# Nanobody changes at the interface with a RAMA domain-containing protein

The target is a RAMA domain-containing protein from Chitinophagaceae.

Target sequence: MSLSANTLKKTSITLKMLIDVGLLHAGQEIFCENPSIKGVINLDGSITVNVDGKDCHFEYLSGAARHIEKRSLNGWLYWHTSIEGEKFCIGSFRDQYLLNEKKPL

Starting nanobody, numbered sequentially: QVQLVETGGGLVQAGGSLRLSCATSGFTIRFSSAGWYRQAPGKERELVASIYYGGNTKYADSVKGRFTISRDNAKNTISLEMNSLKPDDTAVYYCNIVSLRPDEGENWGQGTQVTVSS

Predicted structure:
Amino acid sequence: MSLSANTLKKTSITLKMLIDVGLLHAGQEIFCENPSIKGVINLDGSITVNVDGKDCHFEYLSGAARHIEKRSLNGWLYWHTSIEGEKFCIGSFRDQYLLNEKKPL
Amino acid sequence: QVQLVETGGGLVQAGGSLRLSCATSGFTIRFSSAGWYRQAPGKERELVASIYYGGNTKYADSVKGRFTISRDNAKNTISLEMNSLKPDDTAVYYCNIVSLRPDEGENWGQGTQVTVSS
């Protein structure tokens, strides 16, 4: 069995859920490096990224990453944001959500 | 080295108030979410209140309107103001802090006893 209860909970966590608890906000700027692409998180948890001067809309972080990299990859690790000059992958916010929302035994 | 120290517990009469404090050292809480959990004898540990990095709060239904969680990033402290205390609030209260920085991770305090007499 390759999945645990914690793994299943992690895969069910959405950007909308992170916005709802205030870990991220609508309009949160996100980016990747090499190539350098910028975008924002929308209120409904979707993403808008600017690729070659054109705004492209994606339902998921991984879909946006795939569009840029032309292969499947983990969008939670691919996309970053900056807080007071310090860079964090978006997955760090999901991990914090998971730990804070876990139920007592 | 990371340390979390809870203070402010004790014995109080029903209807009384206490303020718990969780002081952190070895990292800044600026990039952290935090929570207070409690465990009564023979019961499972339960969430009491949490405060996310972005400032939003969440409360257990049993404490809404009576308890307030707050943070002071400059003092590196998380607080729980407990008003209108009831005997059912008797438990050991634990501070929990989860950093956005992966190398800091999740940290727990050792707990402080709160006892509410009728």

All structures and outcomes here are a model's predictions, and none is a laboratory measurement.

## CDR3 beside the target helix

Step 1 makes the change N96K in the starting design, and the predicted effect is positive. Binder Asn96 only grazes target Asn100, whereas the longer lysine packs against target Leu99. The pose shifts, bringing framework Tyr37 and Leu47 to this helix while binder Tyr52 loses its hydrogen bond to target Glu101. The extra reach may explain the gain. This variant becomes the reference, the best design so far.

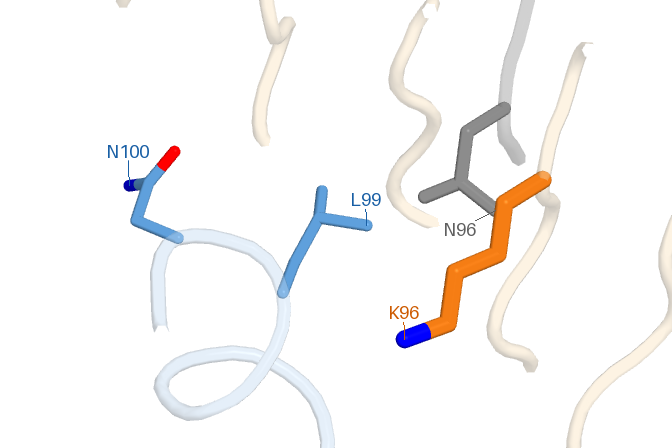
N96K beside target Leu99 and Asn100, with the old side chain gray, the new one orange and target residues blue. Dashes in these pictures mark polar contacts in a single prediction; only those that persist from model to model count as bonds in the text.

## CDR2 and the target's Gly22 loop

Step 2 combines Y53S and G54L, which together are predicted to be neutral. Binder position 53 gives up its packing on target Ile83. In a shifted pose, Leu54 lies along target Gly22 to His25 and forms a backbone hydrogen bond with Gly22, which Gly54 only skims. Gains and losses may cancel, and the reference stays.

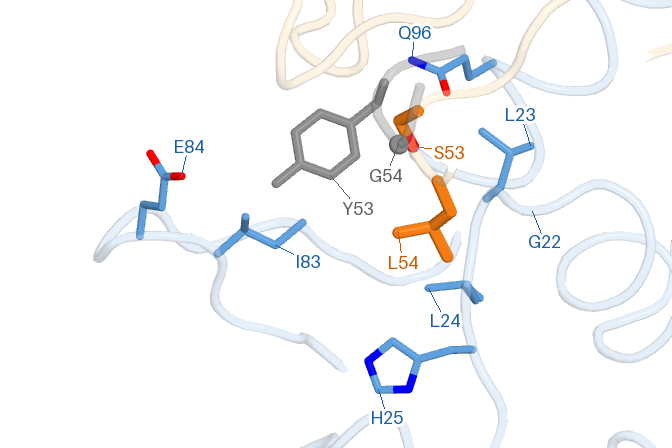
Y53S and G54L with target Gly22 to His25, Ile83, Glu84 and Gln96.

In step 3, G54A leaves predicted affinity about level and is not kept. Like glycine, alanine hardly reaches target Gly22, so its methyl group appears to add little.

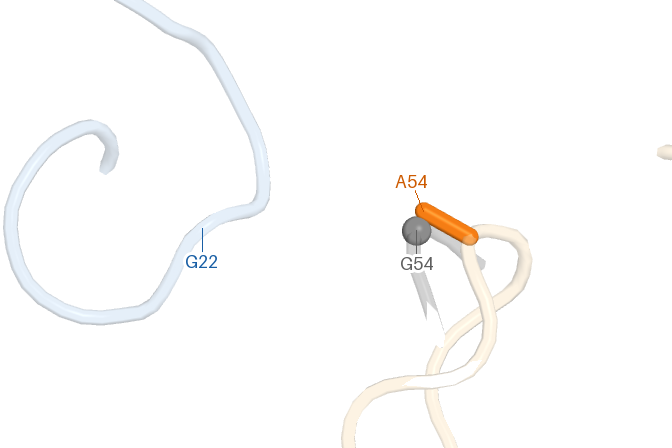
G54A beside target Gly22.

## The target's Gln96 helix and neighboring Val21

Step 4 pairs S33I with Y53S and comes out ahead in the prediction. In CDR1, Ser33 hydrogen-bonds to target Gln96, while Ile33 instead packs across target Leu23, Gln96 and Asn100. Ser53 again leaves target Ile83, which binder Phe31 picks up as the pose shifts. A branched nonpolar side chain plausibly fills the space between loop and helix better, although neither change is tested alone. Both enter the reference.

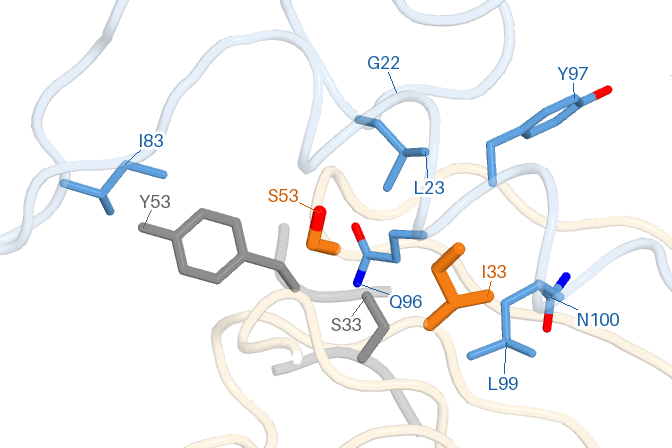
S33I and Y53S with target residues including Leu23, Ile83, Gln96 and Asn100.

Step 5, I33T with V98L, is predicted to be strongly deleterious. Thr33 hydrogen-bonds to target Gln96 but lacks isoleucine's contact with Leu23. In CDR3, Leu98 keeps valine's backbone bond to target Gln96 but stops packing on it. The hydrogen bonds that binder Lys96 makes to target Asn100 in the reference also disappear. Either change could be responsible, and both are dropped.

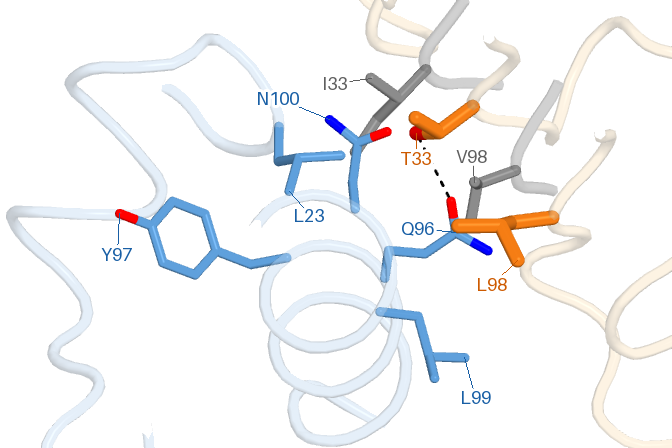
I33T and V98L with target Leu23, Gln96, Tyr97, Leu99 and Asn100.

With N56Y and K58Y in step 6, predicted affinity is lower. Tyr56 still packs on target Val21 but lacks asparagine's hydrogen bond to the target Asp20 backbone. Tyr58 finds no stable contact to replace lysine's salt bridge with target Glu101. These polar losses probably explain the decline, and the reference stands.

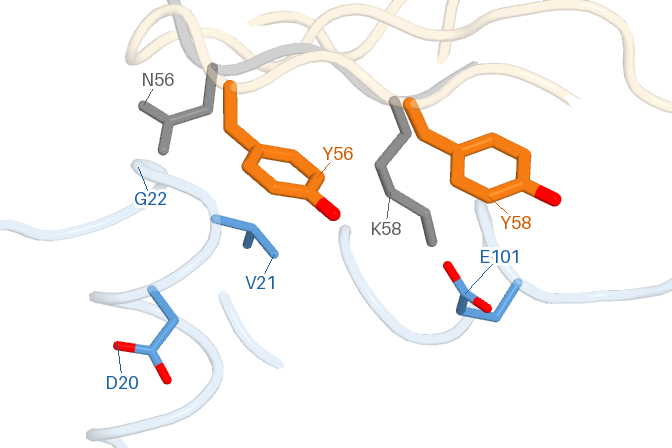
N56Y and K58Y with target Asp20, Val21, Gly22 and Glu101.

Step 7 tests V98M alone, and the predicted effect is strongly negative. Valine packs on target Gln96, Leu99 and Asn100, whereas methionine keeps the backbone bond but packs only on Leu99. Binder Gly54 also loses its backbone bond to target Gly22. A long, flexible side chain seems to fit poorly against this helix, so Val98 stays.

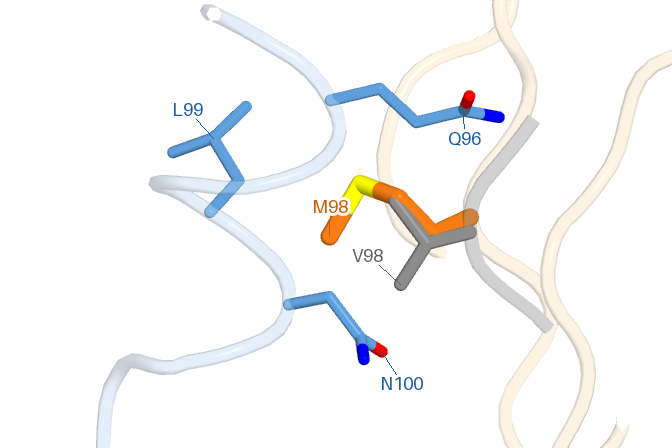
V98M with target Gln96, Leu99 and Asn100.

Step 8 combines I33S and V98I and falls far behind in the prediction. Ser33 regains a hydrogen bond to target Gln96 but gives up packing on Leu23 and Asn100. Ile98 preserves valine's contacts, yet binder Lys96 loses its bonds to target Asn100. Lost packing at position 33, extra bulk at 98, or both may be the cause. Neither change is retained.

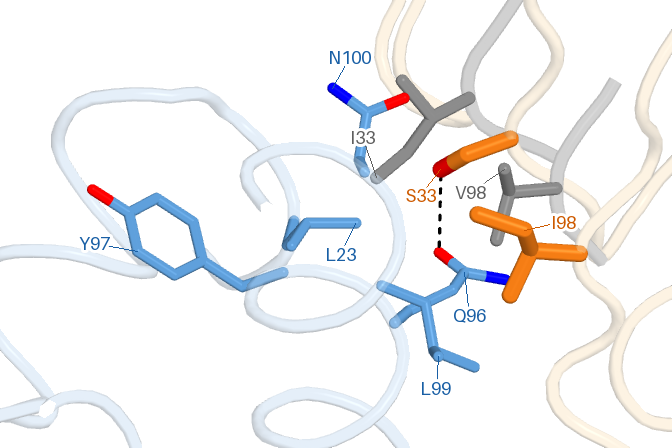
I33S and V98I with target Leu23, Gln96, Tyr97, Leu99 and Asn100.

## CDR1 and CDR2 around target Leu23

In step 9, F31L with G54L is predicted to be beneficial. Leu31 keeps phenylalanine's packing on target Ile83 and its backbone bond to Gln96, but leaves Phe88. Leu54 retains glycine's backbone bond to target Gly22 and adds packing from Gly22 through His25. Covering this partly nonpolar loop is a plausible source of the gain, but G54L also belongs to the neutral pair in step 2, so the credit cannot be assigned. Both changes join the reference.

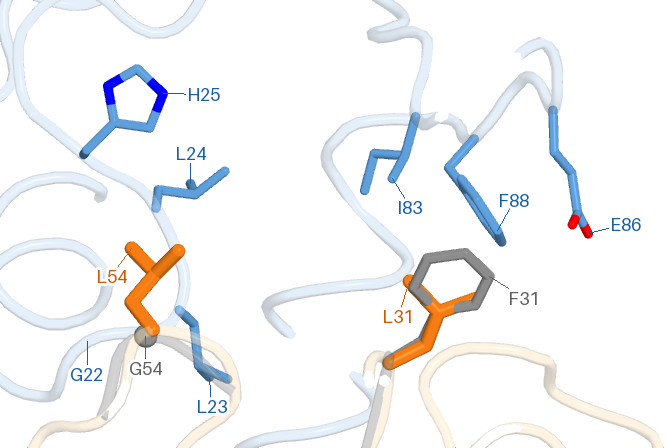
F31L and G54L with target Gly22 to His25, Ile83, Glu86 and Phe88.

Step 10, Y52F, comes out about even in the prediction. Phenylalanine keeps tyrosine's packing on target Val21, Gly22 and Leu23 and also touches Tyr97. The hydroxyl therefore seems dispensable, but the reference keeps Tyr52.

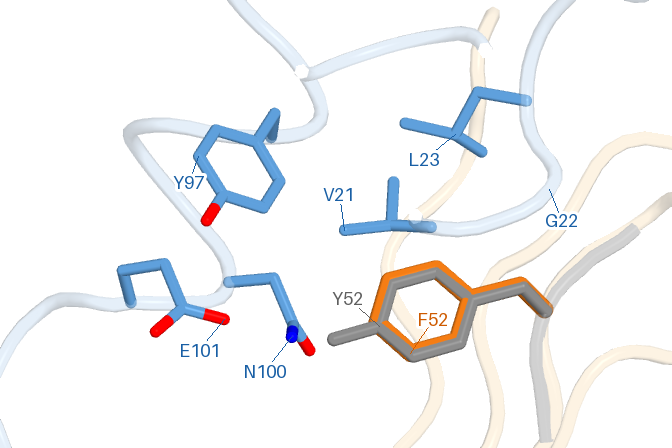
Y52F with target Val21 to Leu23, Tyr97, Asn100 and Glu101.

Step 11 introduces S32D and S53D, and predicted affinity is much lower. Like the serine before it, Asp32 scarcely meets target Gln96. Asp53 packs on target Leu23, which Ser53 only brushes, and binder Lys96 loses its bonds to target Asn100. A carboxylate against leucine may be costly, as may added negative charge near a surface bearing several acidic residues. The pair is discarded.

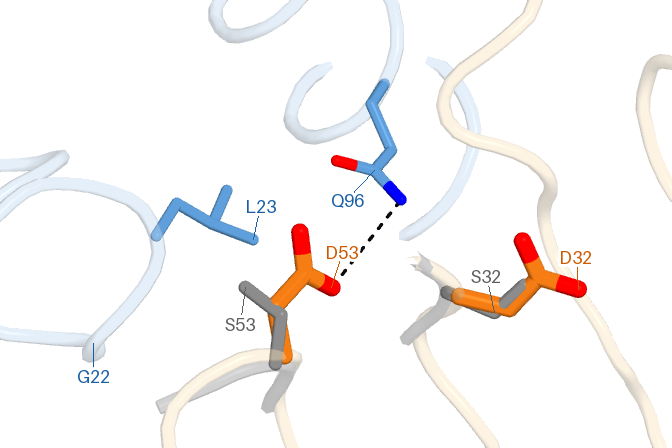
S32D and S53D with target Gly22, Leu23 and Gln96.

## CDR3 and the edges of the interface

For V98W with S99N in step 12, the predicted effect is large and negative. Trp98 keeps the backbone bond to target Gln96 but loses valine's packing on it, while binder position 99 stays marginal as either residue. The salt bridge from framework Glu44 to target Lys103 is also lost. The bulky indole may disturb how the nanobody sits, though its effect is not isolated. The reference is unchanged.

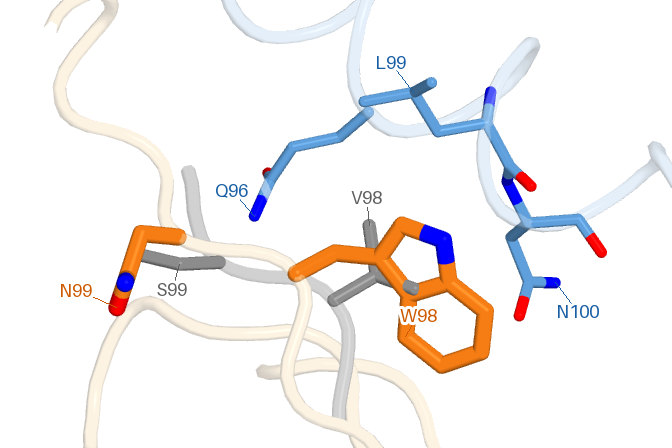
V98W and S99N with target Gln96, Leu99 and Asn100.

Step 13, N56L with G105L, comes out behind in the prediction. Leu56 still packs on target Val21 and Gly22, but its side chain cannot hydrogen-bond to the Asp20 backbone. Leu105 packs on target Leu99, which Gly105 hardly touches. That contact may not offset the lost bond or the loss of glycine's flexibility, and neither change is kept.

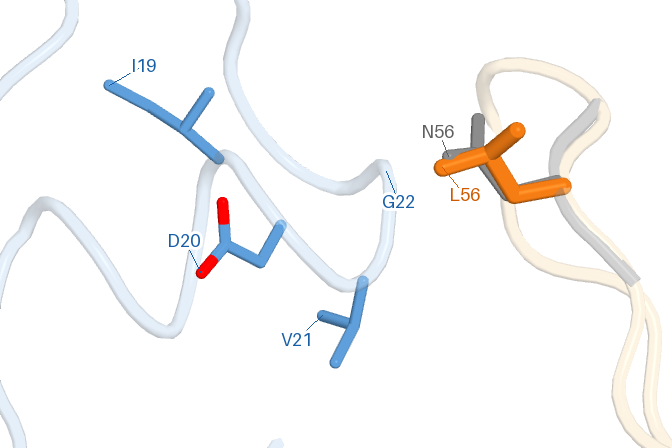
N56L with target Ile19 to Gly22.

Step 14 makes R30E and R101L, a pair predicted to be severely deleterious. In the reference, binder Arg30 forms a salt bridge with target Glu84, while Arg101 forms one with Glu86 and packs on Phe88. The model cannot place the variant reliably, so its contacts are unknown. Removing both positive charges and putting an acid near Glu84 is a likely cause. Both arginines stay.

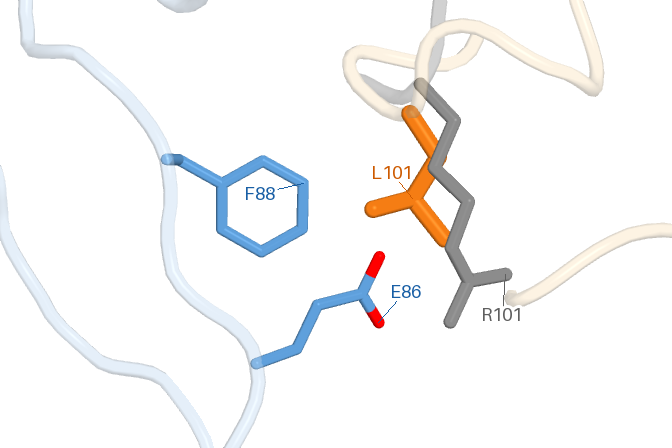
R101L with target Glu86 and Phe88, the variant overlaid on the reference pose.

## Positions facing target Gly22 and Gln96

With L54G and V98N in step 15, predicted affinity falls sharply. Gly54 keeps the backbone bond to target Gly22 but gives up leucine's packing along the loop. Asn98 adds a hydrogen bond to the target Gln96 backbone, yet packs only on Leu99. The new bond apparently cannot make up for the lost packing, and the reference holds.

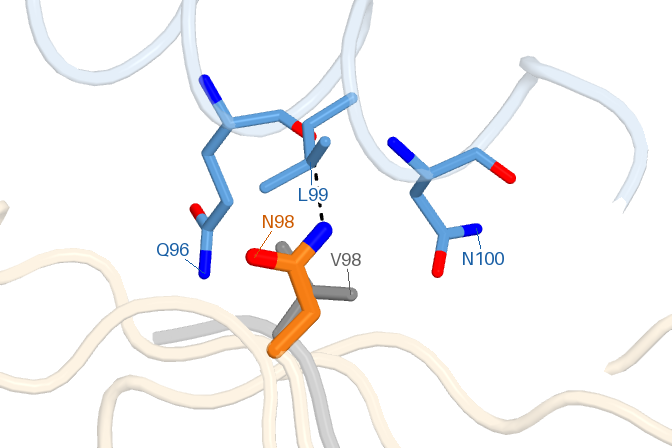
V98N with target Gln96, Leu99 and Asn100.

Step 16 tests Y52N, which lands far behind in the prediction and is not kept. Tyrosine rests on target Val21, Gly22 and Leu23, whereas the asparagine variant has no dependable pose. Since phenylalanine is tolerated here, the aromatic ring is probably what matters.

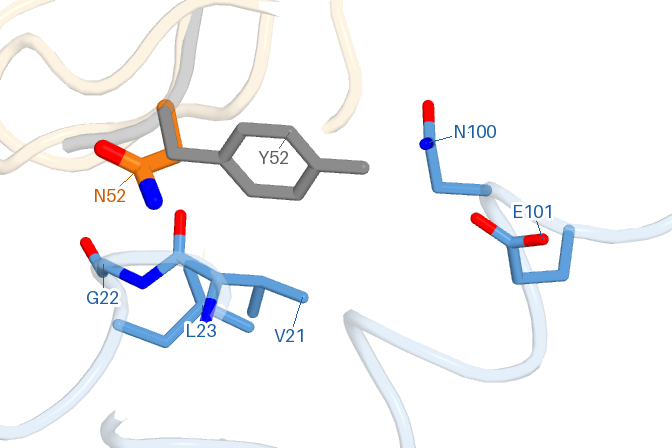
Y52N with target Val21 to Leu23, Asn100 and Glu101, the variant overlaid on the reference pose.

## The complex and the target's preferences

The best design overall is the step 9 reference, carrying F31L, S33I, Y53S, G54L and N96K. It comes out far ahead of the start in the prediction, with a confidently modelled interface.

Final sequence: QVQLVETGGGLVQAGGSLRLSCATSGFTIRLSIAGWYRQAPGKERELVASIYSLGNTKYADSVKGRFTISRDNAKNTISLEMNSLKPDDTAVYYCKIVSLRPDEGENWGQGTQVTVSS

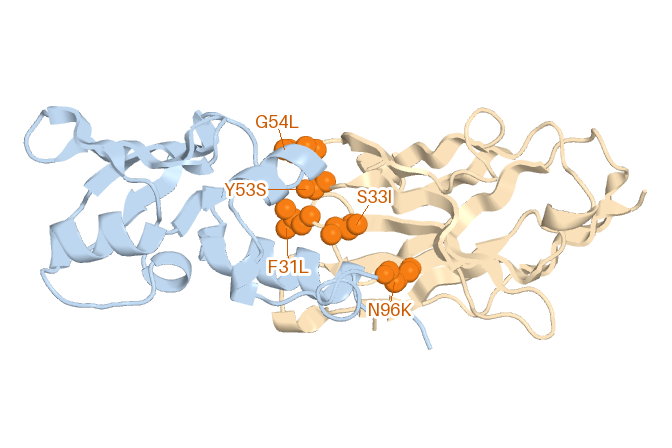
The whole final complex, with the target pale blue, the binder pale orange and side chains that differ from the start as orange spheres.

Against the target's Gln96 to Asn100 helix, the predictions favor a compact valine at binder position 98 and a lysine at 96 that reaches Asn100. Every variant replacing Val98 falls far behind, although only methionine is tested alone. Binder Ile33 spans the gap from this helix to target Leu23. Binder Leu100, never varied, packs on target Phe88, Ser92, Phe93 and Gln96.

Along the target's Val21 to His25 stretch, the predictions favor an aromatic ring at binder position 52 and, on evidence from paired changes, leucine at 54 and a hydrogen-bonding asparagine at 56. At the acidic edge, they favor keeping binder Arg30 and Arg101 opposite target Glu84 and Glu86, with binder Leu31 on nearby Ile83.

The predictions argue against larger or polar side chains at binder position 98, a small polar one at 52, the aspartate pair at 32 and 53, and trading the polar contacts at the rim for nonpolar bulk.